How does a binder cover exposed hydrophobic side chains when charged ones lie all around them? That is the problem posed by this site on a gamma-butyrobetaine hydroxylase-like N-terminal domain-containing protein from Bacillota, where methionine, leucine and phenylalanine share a surface with acids and arginines. The binder is a nanobody, numbered sequentially along its chain. All structures and binding effects here are computed by a model, not measured.

Target sequence: MKKLQINIDKEATRAYRLKYEQQCSCAYCRNYNKTFKMKYPQTSKLLTELGLDTDYPLEIMPFQFDHRSNEKEYLSFYPVKGTLDEHEINLVSEELAIHIFKGSHEKNPCPNPQMEEPYILIGISGIRLPWVLDEDPE

Starting nanobody: EVQLVESGGGQVETGGSLRLSCQASGSLSGLTKMAWFRQRPGKEREFVATIDIADNRTTYGSSVKGRFTISRDNAKSTVYLQMNSLKPEDTAVYYCYAESRVYMSWGQGTQVTVSS

Computed backbone of the complex, before any changes:
């Protein structure tokens, strides 16, 4: 019988976020912050329950703009203080793929959060957000 | 679980070419996209190229458009990045990426070094 073993320190996660000045003002980040919570309310609630604020990702990686749907595709990462027994955990929420894995200062697919190990990274893929700015999405 | 193994990195002179390969294995059901990212020294990881599995649509980062080409093997388990007209600015660790609705996977990376 398998048990999912994930231990979250919600208070440490919240405290880390409050010390971190990472709210980027570029067009990609502004569009993300204007649209993510409205399009993905259940995923946003999940992140908040972990102690995160969706407006303060560790990183977003913009992909190309889809001219057919007027949507900008994103990949985002959030750091969580905690431990994970499994190599990784994968979930689906609102058609998003949520990838939960051990953070490592040497092997992260995203910038080092300056968070003491052990910690967890949450990667979210399949994000497609309407482009709502008067700026070039590319 | 999906494993990605990159190969083909190395050192090349400005103006040269390299071809990177990424072989995917494991449970590939539901694969929707494969991509290449890179991390240049002192920089954050950045998007390079992507290929959609359903229709083979390709998309490129602006700094590599016209010089790099992403393609896929007919067997659909390997993607390539053909890198032409290489510049010193292309020096980076290149990472393969694969996603589906139920997984996100990254390779360990392969070093590309472009000398003057």
């Amino acid at each position: 019988m398998k048990k999912l073993q994930i231990n979250i320190d919600k208070e440490a996660t919240r405290a880390y976020r409050l010390k971190y000045e990472q709210q980027c003002s570029c067009a990609y980040c502004r569009n993300y912050n204007k649209t993510f919570k409205m399009k993905y309310p259940q995923t946003s609630k999940l992140l908040t329950e972990l102690g995160l604020d969706t407006d303060y990702p560790l990183e977003i990686m913009p992909f190309q703009f889809d001219h057919r749907s007027n949507e900008k595709e994103y990949l985002s990462f959030y750091p969580v203080k905690g431990t994970l027994d499994e190599h990784e955990i994968n979930l689906v929420s609102e058609e998003l793929a949520i990838h939960i894995f051990k953070g490592s200062h040497e092997k992260n697919p995203c910038p080092n959060p300056q968070m003491e190990e052990p910690y967890i990274l949450i990667g979210i893929s399949g994000i497609r957000l309407p482009w709502v700015l008067d700026e070039d999405p590319e | 679980e999906v494993q990605l193994v990159e190969s083909g990195g190395g050192q090349v002179e400005t103006g040269g070419s390299l071809r990177l390969s990424c072989q995917a294995s494991g449970s590939l059901s539901g694969l929707t996209k494969m991509a290449w990212f890179r991390q240049r020294p002192g920089k954050e990881r950045e998007f390079v190229a992507t290929i959609d599995i359903a229709d083979n649509r390709t998309t490129y980062g602006s700094s590599v458009k016209g010089r790099f080409t992403i393609s896929r093997d007919n067997a659909k388990s390997t993607v390539y990045l053909q890198m032409n007209s290489l510049k010193p600015e292309d020096t980076a660790v290149y990472y393969c990426y694969a996603e589906s609705r139920v997984y996100m996977s990254w390779g360990q990376g392969t070093q590309v070094t472009v000398s003057s």

At the outset, the nanobody's framework residues Phe37, Arg45, Phe47 and Trp106 cover a target surface formed by Met61, Phe63, Leu75, Phe77 and Pro109. From CDR3, Tyr97 rests on the target's Phe63 and Leu75, while Met104 reaches across Leu75, Phe77, His99 and the Gly123 to Ser125 strand. Lys33 in CDR1 forms a salt bridge with the target's Glu73. Each round mutates the baseline, the best design so far, and is judged against it.

Round 1 introduces E99K and R101P in CDR3, and the pair is classified as affinity-reducing in the prediction. Glu99 sits near the target's like-charged Glu73, so lysine might seem a natural partner, while Arg101 only grazes the target around Val92 and Ala97. The mutant has no reliable pose to inspect. Proline may constrain the loop unfavorably, but the two effects cannot be separated, and the starting design remains the baseline.

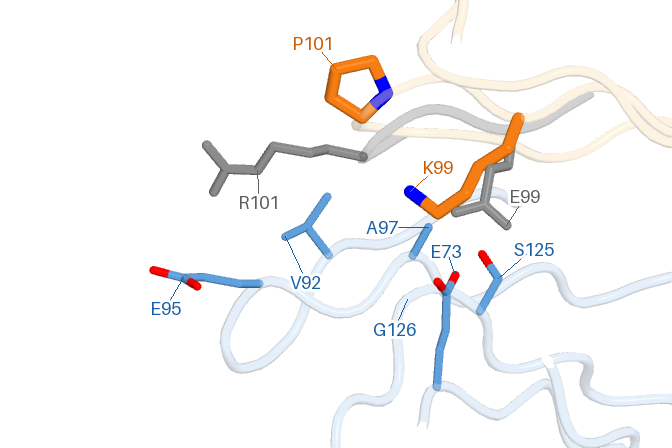
E99K and R101P near the target's Glu73, Val92 and Ala97, with old side chains in gray, new ones in orange and target residues in blue. Each close-up shows one of several predicted models, with close polar atoms joined by dashes; only those that persist from model to model count as bonds in the text.

In round 2, R57Y in CDR2, with E99Q and R101K in CDR3, is predicted to strengthen binding. Arg57 only brushes the target's Asp66, whereas Tyr57 lies against its Arg68, a good partner for an aromatic ring. Gln99 removes the negative charge beside the target's Glu73 and contacts its Ser125, while Lys101 stays peripheral. Better packing and less repulsion are both plausible causes. All three mutations enter the baseline.

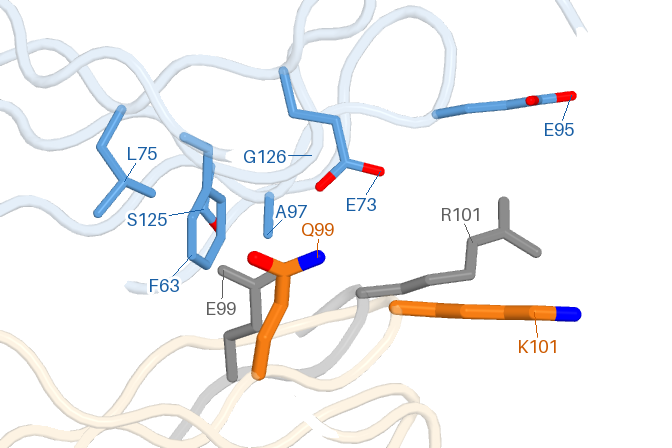
E99Q and R101K, with the target's Glu73, Ala97 and Ser125.

For the round 3 variant, D55R and Y57V in CDR2 with Y97F in CDR3, predicted affinity declines sharply. The mutations reverse a charge near the target's Arg68, remove the ring that leans on that arginine, and strip the hydroxyl from the tyrosine on the target's Phe63 and Leu75. With no dependable pose, the blame cannot be apportioned, and none is kept.

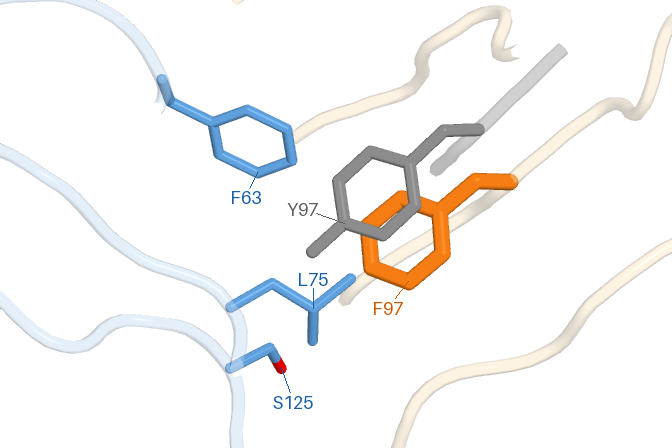
Y97F beside the target's Phe63, Leu75 and Ser125.

Round 4 combines D52N, Y57S and Y97L, and the computed outcome is a greatly destabilized complex. Asp52 in CDR2 has only glancing contact with the target's Gln64 and Arg68, but both tyrosines provide real packing surface, which smaller side chains probably cannot replace. Again the model cannot place the nanobody with confidence, and the baseline stands.

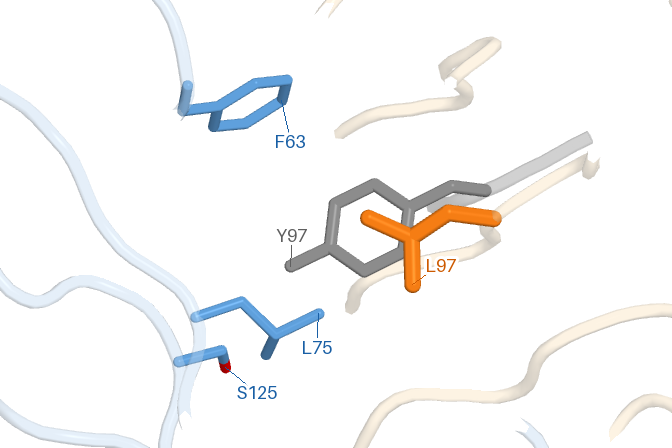
Y97L with the target's Phe63, Leu75 and Ser125.

Round 5 tests M104V alone, and the prediction classifies it as strongly affinity-reducing. In the baseline, Met104 lies against the target's Phe77, Gly123, Ile124 and Ser125, but valine contacts just His99. A short, branched side chain apparently cannot reach where the long, flexible methionine does, even though both are hydrophobic. Methionine stays.

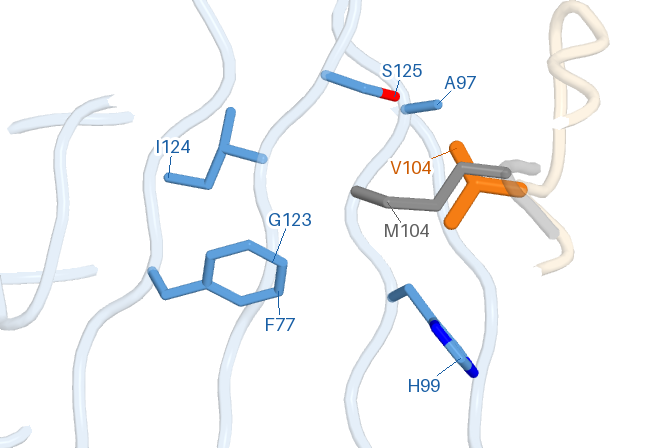
M104V among the target's Phe77, His99 and Gly123 to Ser125.

In round 6, D55Q in CDR2 with Y103L in CDR3 weakens modelled binding. Position 55 trades a faint contact with the target's Arg68 for packing on its Gln64. Tyr103 skims the target's Asn90, Ala97 and Ser125, whereas leucine makes no lasting contact. The nanobody also docks differently, so the new contact is no simple addition to the old interface. Both mutations are dropped.

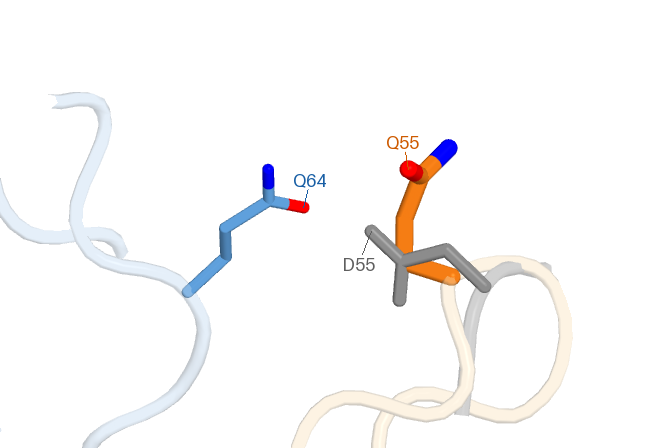
D55Q near the target's Gln64, with the old binder laid onto the new pose.

For the round 7 variant, T32V in CDR1, N56S in CDR2 and M104F in CDR3, predicted affinity falls. Positions 32 and 56 make no consistent target contact before or after. Phe104 keeps most of methionine's partners and adds the target's Leu75 and His99, but loses Ile124, while the nanobody's Phe37 leaves Leu75. A rigid ring may fit less well, though the other mutations could act indirectly. The baseline is retained.

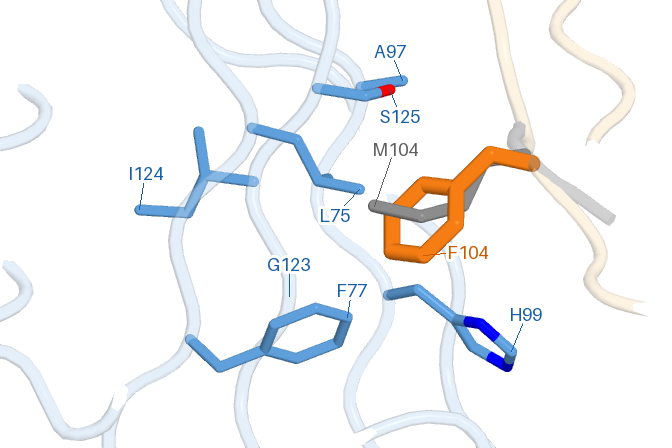
M104F against the target's Leu75, Phe77, His99 and Gly123 to Ser125.

Round 8 pairs T59I in CDR2 with S100L in CDR3, with a much less stable complex as the predicted outcome. Isoleucine still rests on the target's Gln64 but cannot make threonine's hydrogen bond to it. Leu100, like serine, hardly reaches the target's Ala97, and the nanobody's Arg45 loses a salt bridge with the target's Glu59. The pair seems to surrender polar interactions for little new packing, and is discarded.

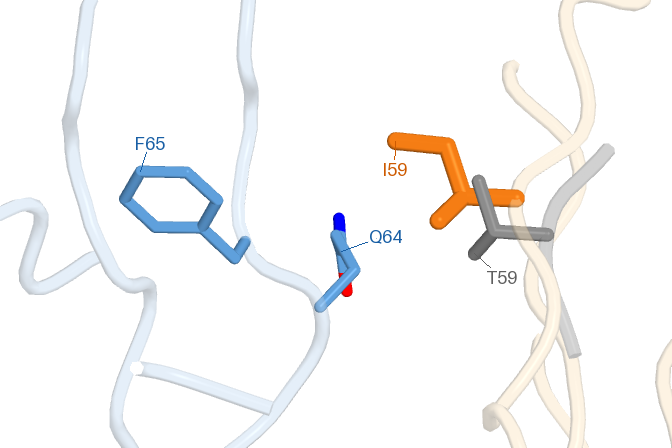
T59I next to the target's Gln64 and Phe65.

Round 9 brings Y57L, T59L and S100T, classified by the model as affinity-reducing. Leu57 leaves the target's Arg68 for Gln64, where it packs and makes a backbone hydrogen bond. Leu59 touches the target's Phe63 and Gln64 without threonine's hydrogen bond, and Thr100 remains marginal. The nanobody's Arg45 also loses the target's Glu59 and Met61. The new contacts apparently fail to repay the lost ones, so nothing is carried forward.

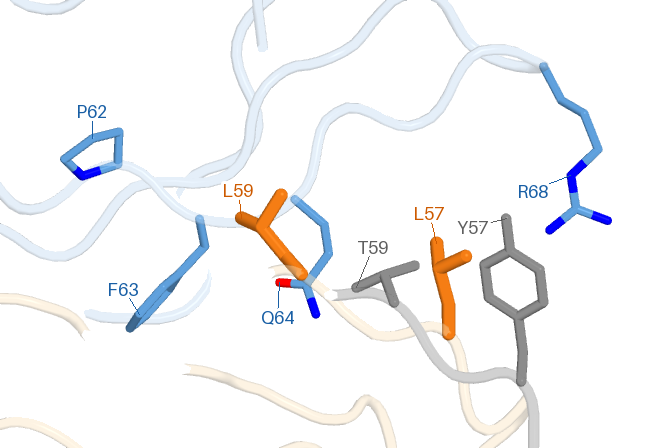
T59L and Y57L beside the target's Phe63, Gln64 and Arg68.

In round 10, Y97K and V102S, both in CDR3, are expected to weaken binding severely. Tyr97 covers the target's Phe63 and Leu75, and Val102 its Val92. A charged and a small polar side chain are poor chemical matches for those hydrophobic partners, although no trustworthy pose emerges to confirm that reading. The baseline is unchanged.

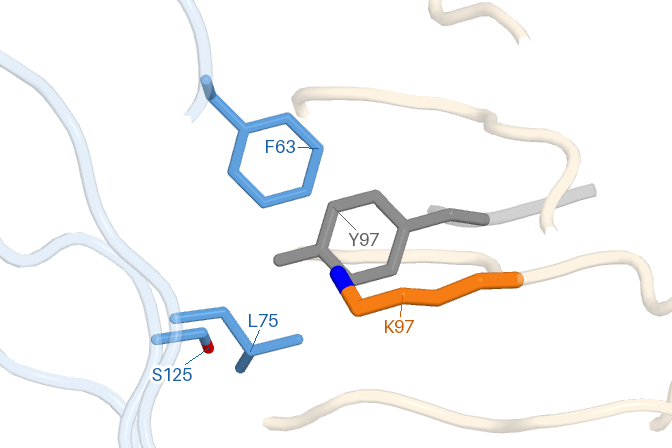
Y97K with the target's Phe63, Leu75 and Ser125.

For the round 11 variant, D55E, Y103T and M104Y, computed affinity declines. Glu55 is as loosely associated with the target's Arg68 as aspartate is, and Thr103 gains a hydrogen bond to the target's Asn90. Tyr104 behaves like the earlier phenylalanine, adding the target's Leu75 and His99 but missing Ile124, while the nanobody's Phe37 again slips off Leu75. The repetition suggests, without proving, that rings fit less well here. The set is dropped.

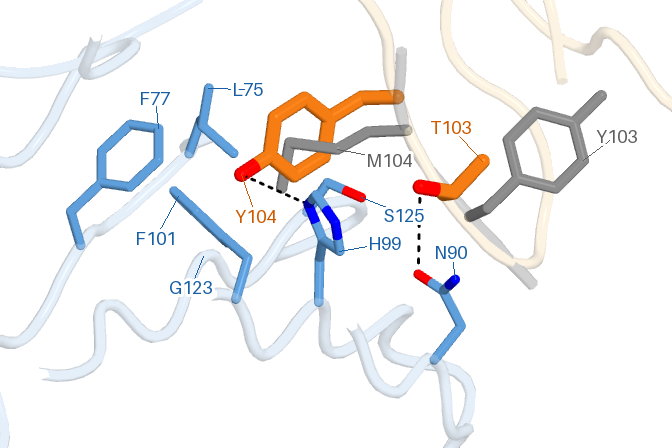
M104Y and Y103T with the target's Leu75, Phe77, Asn90 and His99.

Round 12 makes the single mutation D52E in CDR2, and its predicted outcome is a more stable complex. Aspartate scarcely reaches the target's Arg68, but glutamate, one methylene longer, forms a salt bridge with it. That gain appears to outweigh a closer approach to the target's acidic Asp66 and looser packing of the nanobody's Thr59 on the target's Gln64. Glu52 joins the baseline.

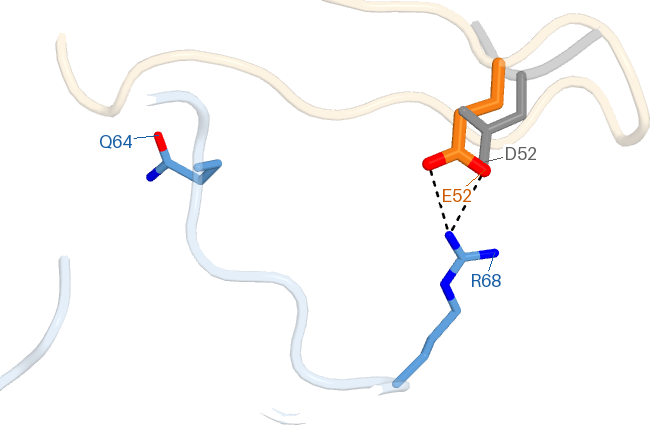
D52E with the target's Gln64 and Arg68.

Round 13 tries S100D in CDR3, which the prediction classifies as affinity-reducing. Serine only just touches the target's Ala97, and aspartate has no persistent partner. Small contacts with the target's Phe63 and Gln64 even appear elsewhere, so the contacts do not explain the decline. Serine is kept.

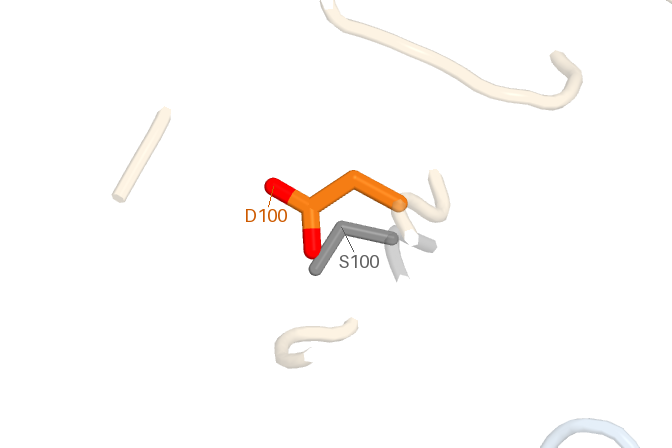
S100D, with no target residue close enough to be drawn.

In round 14, Y57S, Q99D and V102P together greatly weaken predicted binding. Ser57 loses the target's Arg68 and finds nothing else. Asp99 gives up the hydrogen bond that Gln99 makes to the target's Glu73 in this baseline, and only brushes Ser125. Pro102 shifts from the target's Val92 to its Asn90 and Ala97. Any of these changes could contribute, and none is adopted.

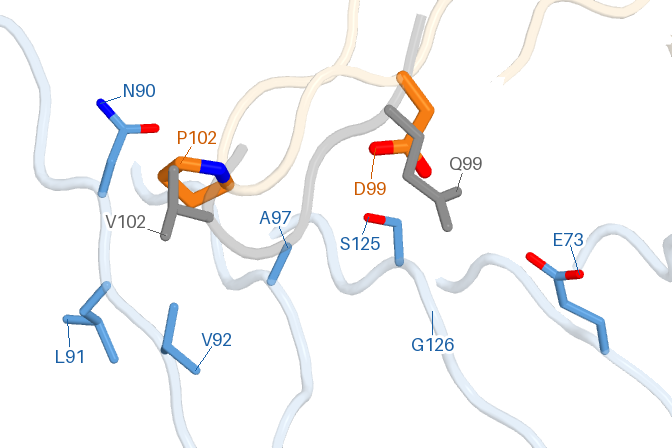
V102P and Q99D near the target's Glu73, Asn90, Val92, Ala97 and Ser125.

For the round 15 variant, Y97N alone, modelled affinity drops steeply. Tyrosine spans the target's Phe63 and Leu75, while asparagine retains just a trace of contact with Leu75. Nearby, the nanobody's Gln99 loses its hold on the target's Glu73 and Ser125. The large aromatic side chain probably both covers the patch and supports its neighbors. Since the phenylalanine variant also fares badly, the hydroxyl may matter too, though that is not isolated. Tyr97 stays.

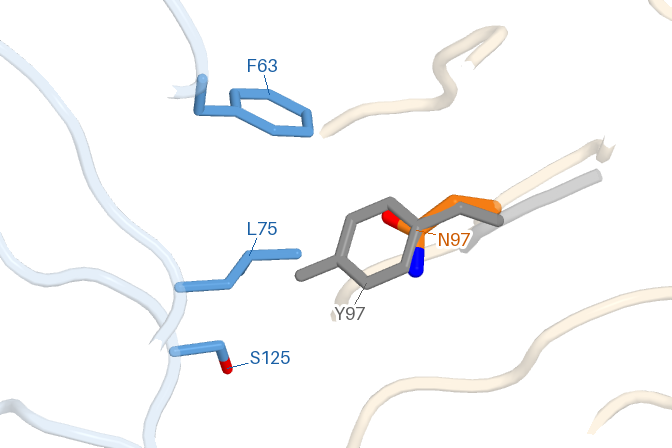
Y97N facing the target's Phe63, Leu75 and Ser125.

Round 16 combines M34I in CDR1 with T59R in CDR2, and the computed outcome is a stabilized complex. Position 34 has no regular target contact either way. Thr59 by now only grazes the target's Gln64, whereas arginine hydrogen-bonds to that residue's backbone, packs along it and Asp66, and forms a salt bridge with the target's Glu73. There are costs: Arg59 approaches the target's Arg128, Glu52 loses its bridge to the target's Arg68, and Tyr97 leaves the target's Phe63. Arginine's reach and charge are the likelier source of the gain, but M34I may contribute. Both enter the baseline.

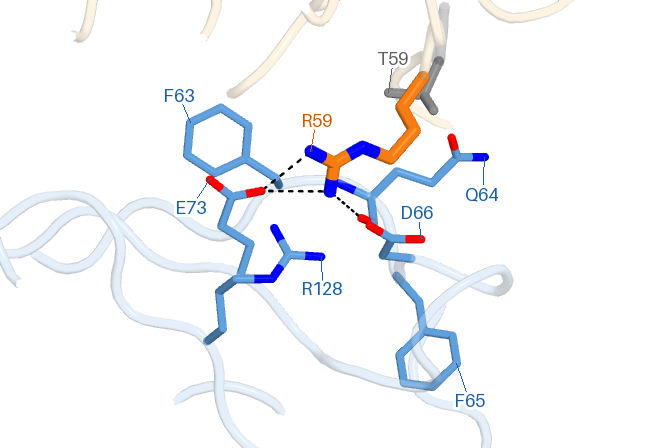
T59R among the target's Gln64, Asp66, Glu73 and Arg128.

Round 17 applies R59T, V102T and M104F, classified in the prediction as strongly affinity-reducing. Threonine at 59 keeps only the packing on the target's Gln64. Thr102 still touches the target's Val92, and Phe104 once more misses its Ile124. The salt bridge between Glu52 and the target's Arg68 returns, but apparently cannot offset the losses. The baseline holds.

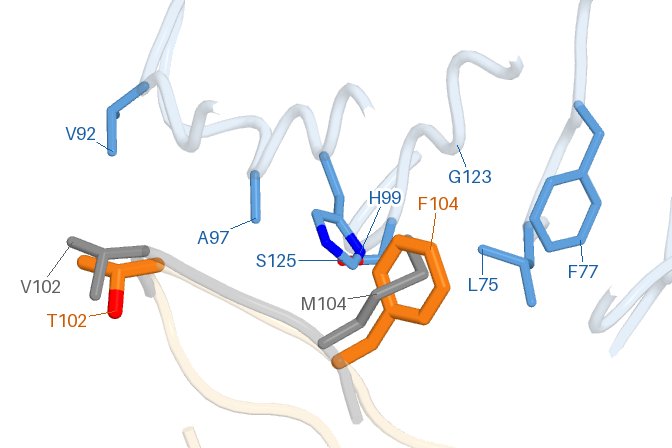
M104F and V102T with the target's Leu75, Phe77, Val92 and His99.

The best design is therefore that of round 16, carrying M34I, D52E, R57Y, T59R, E99Q and R101K. It is predicted to bind far better than the starting nanobody, with a confidently modelled interface.

Final nanobody: EVQLVESGGGQVETGGSLRLSCQASGSLSGLTKIAWFRQRPGKEREFVATIEIADNYTRYGSSVKGRFTISRDNAKSTVYLQMNSLKPEDTAVYYCYAQSKVYMSWGQGTQVTVSS

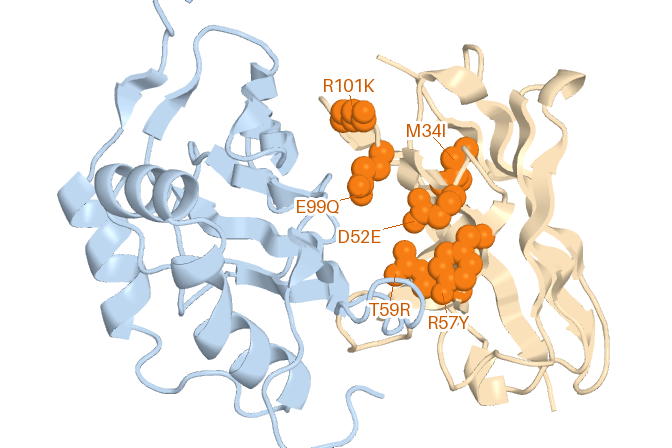
The final complex, with the target in pale blue, the binder in pale orange and side chains that differ from the start as orange spheres.

The predictions favor a binder that keeps the hydrophobic center covered. Framework residues Phe37, Arg45, Phe47 and Trp106 lie over the target's Met61, Phe63, Leu75 and Pro109. The clearest preferences are for tyrosine at binder position 97, against the target's Leu75, and a long, flexible methionine at 104, reaching from the target's Phe77 to Ile124. Valine at 102 suits the target's Val92.

Around that center, the predictions favor side chains with enough reach to meet the polar rim: Lys33 and Arg59 toward the target's Glu73, Tyr57 against its Asp66 and Arg68, and neutral Gln99 beside its Ser125. Glutamate at 52 is preferred to aspartate where tested, although in the final complex it is Asp55 that pairs with the target's Arg68. They argue against shrinking the side chains at 97 or 104 and against an acid at 100. Less firmly, because these mutations come in groups, they also disfavor rings at 104, loss of the ring at 57, aliphatic side chains at 59 and prolines in CDR3.